Designing a minibinder against a Gulosibacter methyltransferase

How does a small helical protein grip a surface rich in charges and exposed backbone? Water already solvates such groups well, so a binder must replace the interactions it displaces while finding nonpolar surface to cover. This is the problem posed by a site on methylated-DNA--[protein]-cysteine S-methyltransferase, a DNA repair protein, from Gulosibacter.

Target sequence: MTGLRRIETTFGELGLEATDAGLTRLWLPGSLPLGFGSLAGSAAQERHLDQAERELREYFAGEREQFTVTLDWSQATSGFTGEVQRALAEIPYGQTCSYGEMADRLGHPRAARAVGTACSKNPLPIFSACHRVVKSDGSVGFYGGGEAMKHELLELEERVIGQR

Starting binder: SRARRAYIARLRRKARRLRRLMRIAARRIRDGGDSERYRRIYRRLRRRYGYFRWSLRYELRELAAQ

The two are predicted to dock like this:
């Protein structure tokens, strides 16, 4: 049983899903399932959703660089795809790497295309930062919320870093 | 441990290359021509350079803990 929450942000509507253990899914604008709506969960699920919503609003406002909400990876794909998705959460705020560089970091230097696939299947974008993986020439690649949103997230992070 | 050392060496080489490219971009900005384009290039290089520096620090700590 999971809790669901639909939230409105400056980038559009996002969907969140939580179990008692933590957040399992974020849907970017344009990716919400047809008929998605908020569904009250257990007290634990509501606490995770409250924290996730608060932290996302702080992030979009440029007031948060790191997330502290618990992520529940128990439903995530195993193997290399799952390794990529967890490693995305470790890319520091305001920094980027290429698909090939992530593949090399994970011990599979020829697997850039598989990194791209793992990014496209990321269940927890923003919390796990697939927007920080870019093409080797520095241009943005695919993003579930569209390339414009990926660009805007990177510009937000650079603006915050530049104001320090 | 041997694989980690090899990876560290690759990270160092890539970081040095990015730093050289950043210096070239910075010179182009100072020289005045097309400086908005070169500021954009510099920022993209800096973001990648920061990643390699972060990754290097992590890997060196892991090596020291062995």

All structures and effects described here are computed, and none is confirmed by experiment.

The binder's second helix lies along a target loop containing Gln95, Thr96 and Cys97. Nearby target helices present Glu90, Glu101, Asp104, Arg105 and Glu158, and the binder's first helix reaches Asp104 and Arg105. Each round alters the parent, meaning the best design so far.

1. What does K14H do in the binder's first helix? Computed binding stays about the same. Lys14 only grazes the target's Glu101 and Asp104, and histidine makes no lasting contact. The lysine's charge appears to contribute little despite the nearby acids, and the parent is kept.

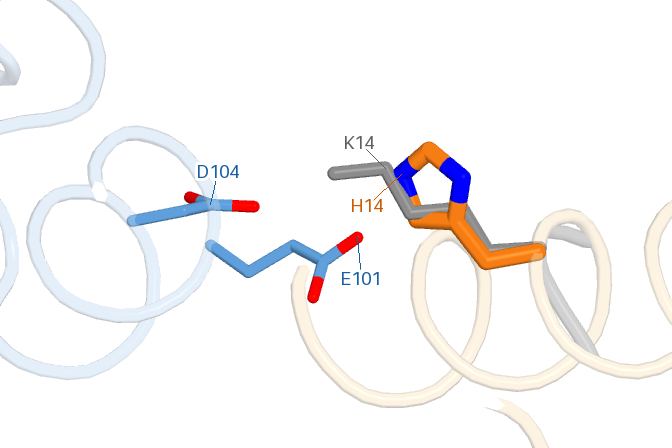
K14H near target Glu101 and Asp104, with the old side chain gray, the new one orange and target residues blue. Here and below, any dashes link polar atoms that lie close in one sampled model; the description keeps to bonds found in a majority of the models.

2. How does the binder respond to R10N with G50H? It ranks far worse, and its placement on the target becomes uncertain. Arg10 forms a salt bridge with target Asp104, which a short, neutral asparagine cannot reproduce. Gly50 brushes target Gln95, where a histidine ring might crowd the loop. Either change could be responsible.

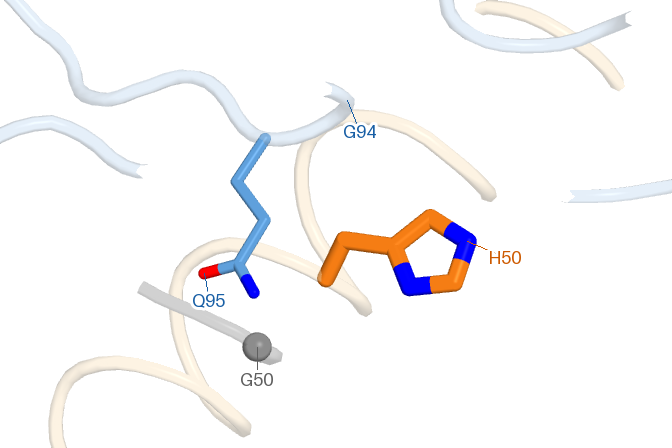
G50H beside target Gly94 and Gln95.

3. What follows from R44I and Y51D in the second helix? The pair is expected to reduce affinity sharply. In the parent, Arg44 rests against target Gly138, while Tyr51 covers Thr96 and Cys97 and hydrogen bonds to Gln95 through its own backbone. No reliable complex emerges, but losing that ring and bringing a carboxylate near target Glu101 are plausible costs, as is the shorter reach of isoleucine.

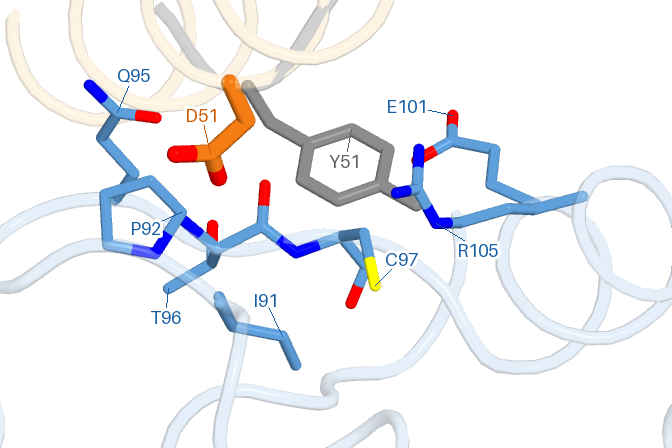
Y51D laid onto the parent's pose, among target residues including Gln95, Thr96, Cys97 and Glu101.

4. What if Y51F comes with F52T? Computed binding goes down steeply, with no well-defined docking. Phenylalanine keeps the ring at binder position 51 and drops its hydroxyl. Threonine removes the neighboring ring, which lies against target Glu101, and its branched side chain is less suited to a helix. The two effects cannot be separated here.

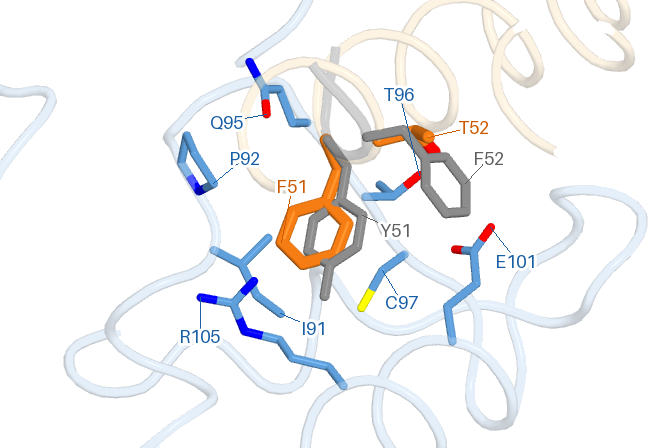
Y51F and F52T with target residues including Thr96, Cys97 and Glu101.

5. How does F52D fare alone? It is computed to be strongly unfavorable, and the binder no longer settles convincingly on the site. Phe52 offers target Glu101 a broad, uncharged face, whereas aspartate offers a small group of like charge. Lost packing and repulsion are both reasonable explanations, and this time the result belongs to one position.

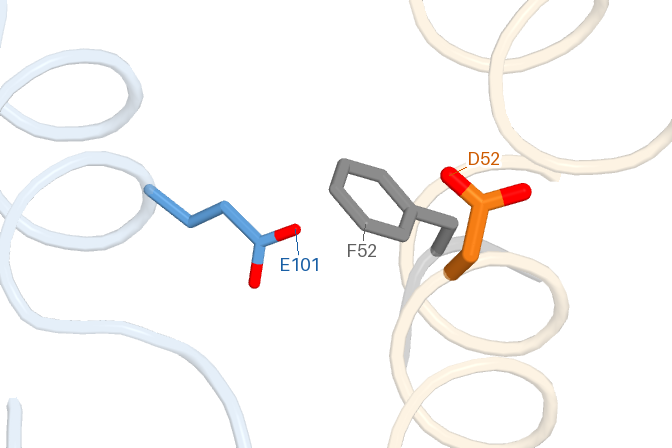
F52D next to target Glu101.

6. What comes of pairing R46K with E59L? The variant is expected to be a much weaker binder, and its contacts cannot be trusted. Arg46 makes a salt bridge to target Glu158; lysine retains the charge but lacks arginine's flat array of hydrogen bond donors. Leucine, meanwhile, removes a negative charge that sits just within reach of target Arg105. Either attraction may matter.

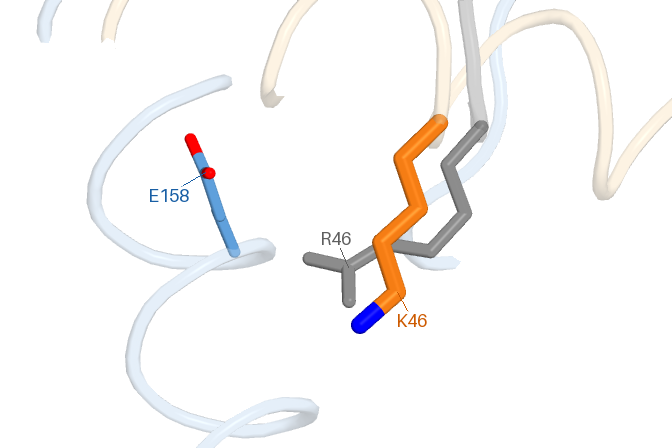
R46K next to target Glu158.

7. Where do Y7R and G50S leave the design? It ranks far below the parent, without a dependable bound arrangement. Tyr7 lies against target Asp104 and Arg105, so an arginine there would meet a like charge as well as an opposite one. Serine adds a polar side chain close to target Gln95, and it may share the blame.

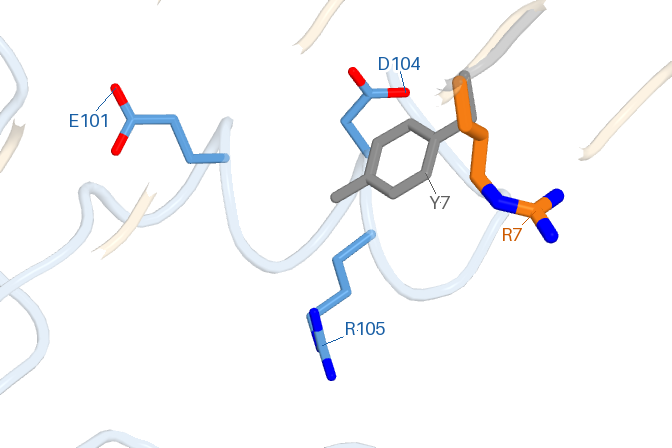
Y7R laid onto the parent's pose, with target Glu101, Asp104 and Arg105.

8. What is the effect of R47V together with F52Y? Computed binding falls a long way, and the pose is unresolved. Arg47 lies along target Gln95 and Thr96, shares a backbone hydrogen bond with Thr96 and pairs with Glu158. Valine could in principle keep the backbone bond, but has neither the reach nor the charge for the rest. Tyrosine also adds a hydroxyl near target Glu101, with unknown effect.

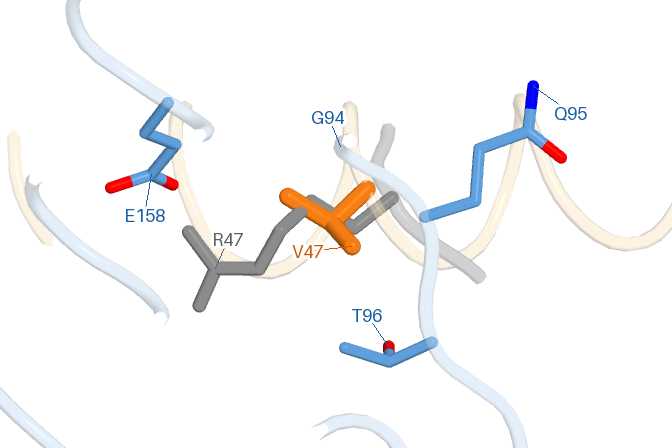
R47V with target Gly94, Gln95, Thr96 and Glu158.

9. What happens with R10Q and R44K? These changes are expected to reduce affinity greatly, and no clear binding mode remains. Glutamine is longer than the asparagine of round 2 but equally unable to form a salt bridge with target Asp104. Lysine keeps its positive charge while presenting a different shape to target Gly138. Both arginines look useful, though neither is tested alone.

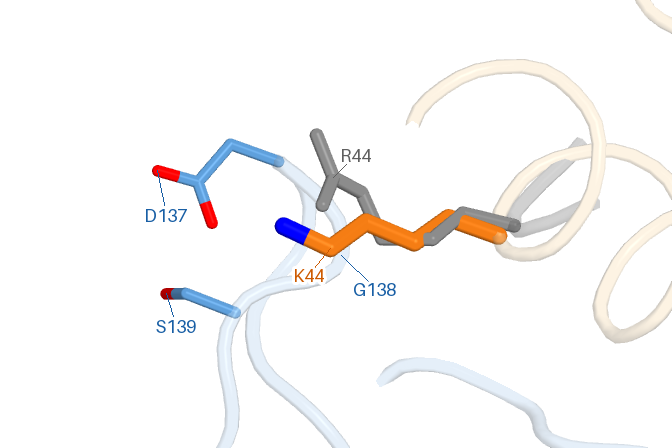
R44K beside target Asp137, Gly138 and Ser139.

10. How do I29A and L45H, one in each helix, affect the design? It ranks better and becomes the new parent. Neither binder position has a persistent contact with the target before or after, so the contacts do not explain the gain. An effect on how the helices sit together is possible, and both changes are carried forward.

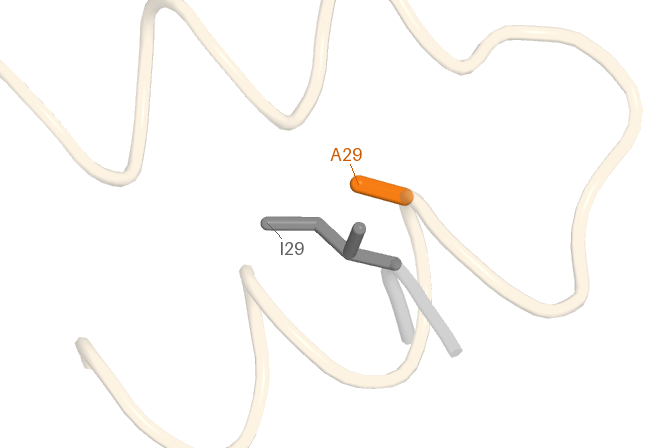
I29A, with no target residue close enough to be drawn.

11. What do R48K and G50L do to this parent? They are computed to be highly unfavorable, leaving the binder's position in doubt. Arg48 touches target Cys97, forms a salt bridge with Glu101 and hydrogen bonds to the backbone of Ser136. Lysine may struggle to serve these partners at once, and leucine may be too bulky beside target Gln95.

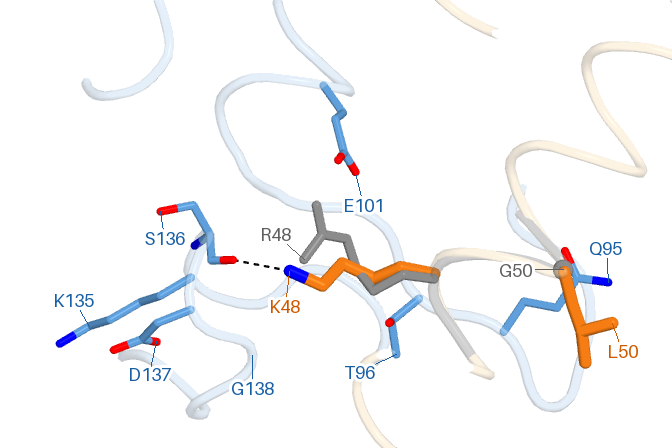
R48K and G50L with target residues including Gln95, Glu101 and Ser136.

12. How does R43H combined with Y51L compare? This variant is expected to be a far weaker binder and yields no credible complex. Histidine, shorter and mostly neutral, is unlikely to match the packing and salt bridge that Arg43 makes with target Glu158. Leucine is hydrophobic but lacks the flat face that Tyr51 lays over target Thr96 and Cys97.

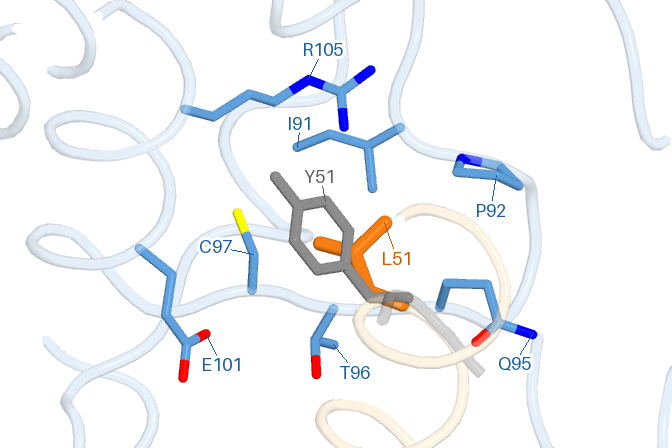
Y51L among target residues including Gln95, Thr96 and Cys97.

13. What results when G50A accompanies Y51F? Computed binding goes down markedly. Ala50 now presses on target Gln95, and Phe51 keeps the tyrosine's contacts while adding Ile91 and Pro92. Elsewhere, binder Arg47 gains packing against target Glu158, and binder Trp54 loses it against Glu90. Added contacts thus need not mean a better design, and these do not readily explain the drop. The missing hydroxyl or a shift forced by the new methyl could be the cause.

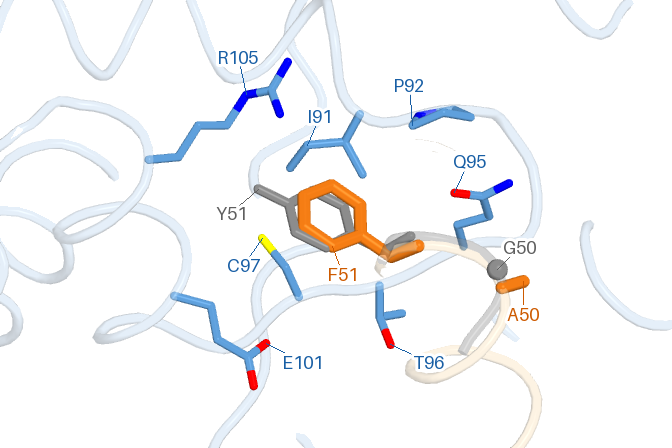
Y51F and G50A with target residues including Ile91, Pro92 and Gln95.

14. What about R47N with F52Y? The design ranks much worse and cannot be placed with confidence. Asparagine is polar, but like valine in round 8 it is short and cannot make the salt bridge to target Glu158. This suggests a need for Arg47, although both rounds also contain F52Y, which could itself account for both losses.

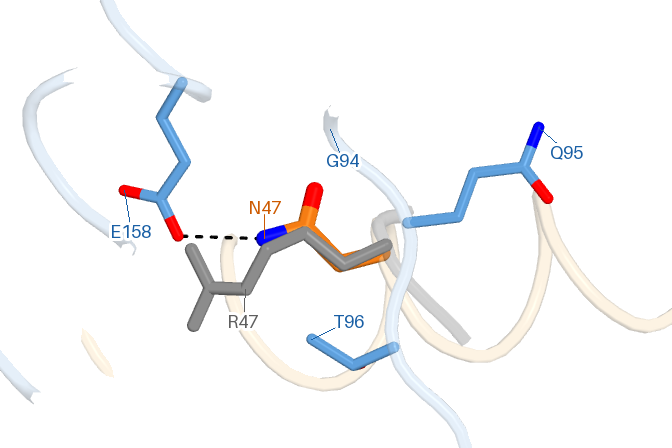
R47N with target Gly94, Gln95, Thr96 and Glu158.

15. What does Y58E do on its own? It is expected to enhance affinity, and it joins the parent. Glu58, like the tyrosine before it, only skims target Arg105. However, the binder's neighboring Glu59 now forms a salt bridge with that arginine, while binder Arg48 loses its hydrogen bond to the Ser136 backbone. A more negative patch plausibly suits Arg105, even though the new pairing involves an unchanged residue.

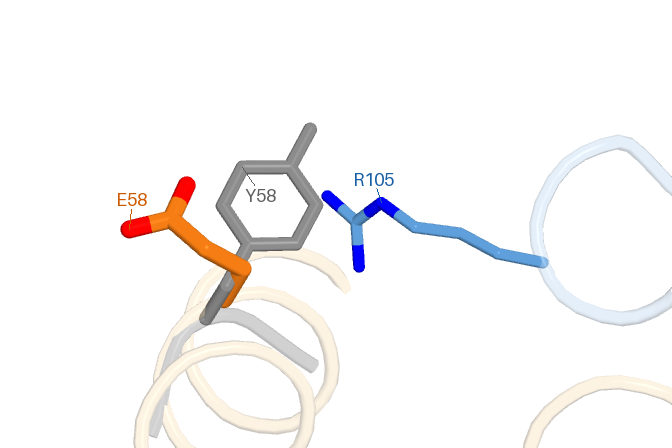
Y58E near target Arg105.

16. How do Y51W and S55A fare together? Computed binding goes up, and both are carried forward. Trp51 retains the backbone hydrogen bond to target Gln95 and the packing on Thr96 and Cys97, and extends to Glu101 and Arg105. Ala55 gives up serine's hydrogen bond to Arg105 and touches it only lightly. The larger ring may help by spanning loop and helix, and alanine may make room or steady the binder's helix, but neither can be credited alone.

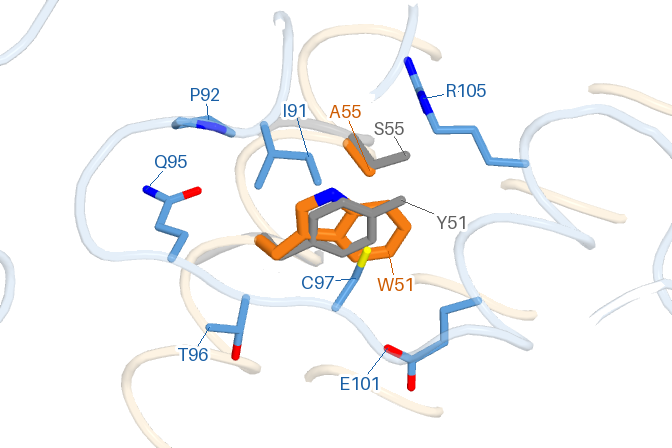
Y51W and S55A with target residues including Thr96, Cys97, Glu101 and Arg105.

17. What is the outcome of R40L with E62K? The variant ranks about level with the parent, which is retained. Binder position 40 makes no stable contact in either form, while Lys62 brings a like charge near target Arg105 where glutamate had no steady partner. Binder Tyr7 gains a hydrogen bond to Arg105, and Arg44 and Arg48 gain packing against target Ser139 and Val134, respectively. These gains may offset the repulsion, or all the effects may be small.

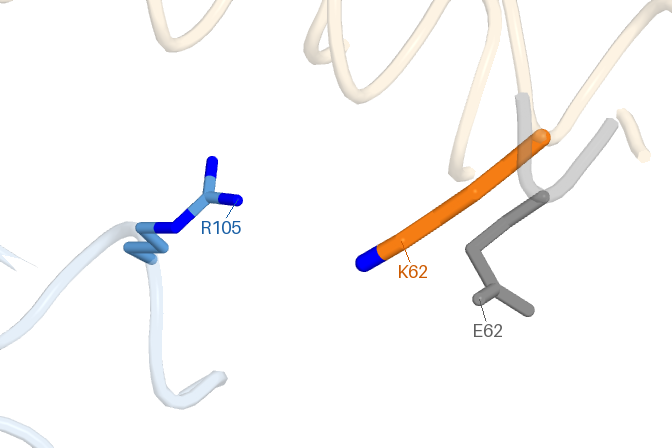
E62K near target Arg105.

The best design is the one from round 16, which carries I29A, L45H, Y51W, S55A and Y58E. It ranks far better than the start, and its interface is predicted with confidence.

Final binder: SRARRAYIARLRRKARRLRRLMRIAARRARDGGDSERYRRIYRRHRRRYGWFRWALREELRELAAQ

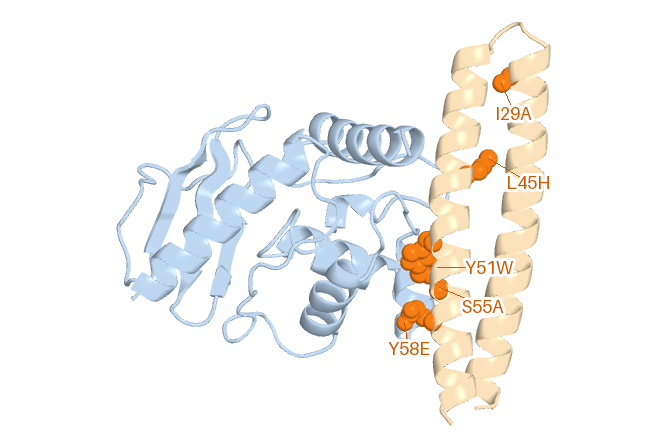
The final complex, with the target pale blue, the binder pale orange and side chains that differ from the start as orange spheres.

What, then, does this target want from a binder? The predictions favor an aromatic center flanked by complementary charges. In the center, binder Trp51 spans target Thr96, Cys97, Glu101 and Arg105, Phe52 covers Glu101, and Trp54 meets Glu90, Pro92 and Arg105. Binder Tyr7 adds a ring against Asp104 and Arg105. The backbone at binder positions 47 and 51 hydrogen bonds to the target loop, a close approach that may explain why glycine remains at position 50.

Around this center, the predictions favor arginines facing the target's acids: binder Arg10 at Asp104, Arg48 at Glu101, and Arg43, Arg46 and Arg47 at Glu158, with Arg44 resting on Gly138. Near target Arg105 they favor glutamates at binder positions 58 and 59. Alanine at 55 is accepted alongside Trp51, and Ala29 with His45 is favored away from the interface.

The clearest thing to avoid is aspartate in place of binder Phe52. The predictions also disfavor designs that replace the interface arginines, even with lysine, add a side chain at position 50, or put something smaller than tyrosine at 51. These warnings are less certain for any one position, because each rests on changes made in pairs.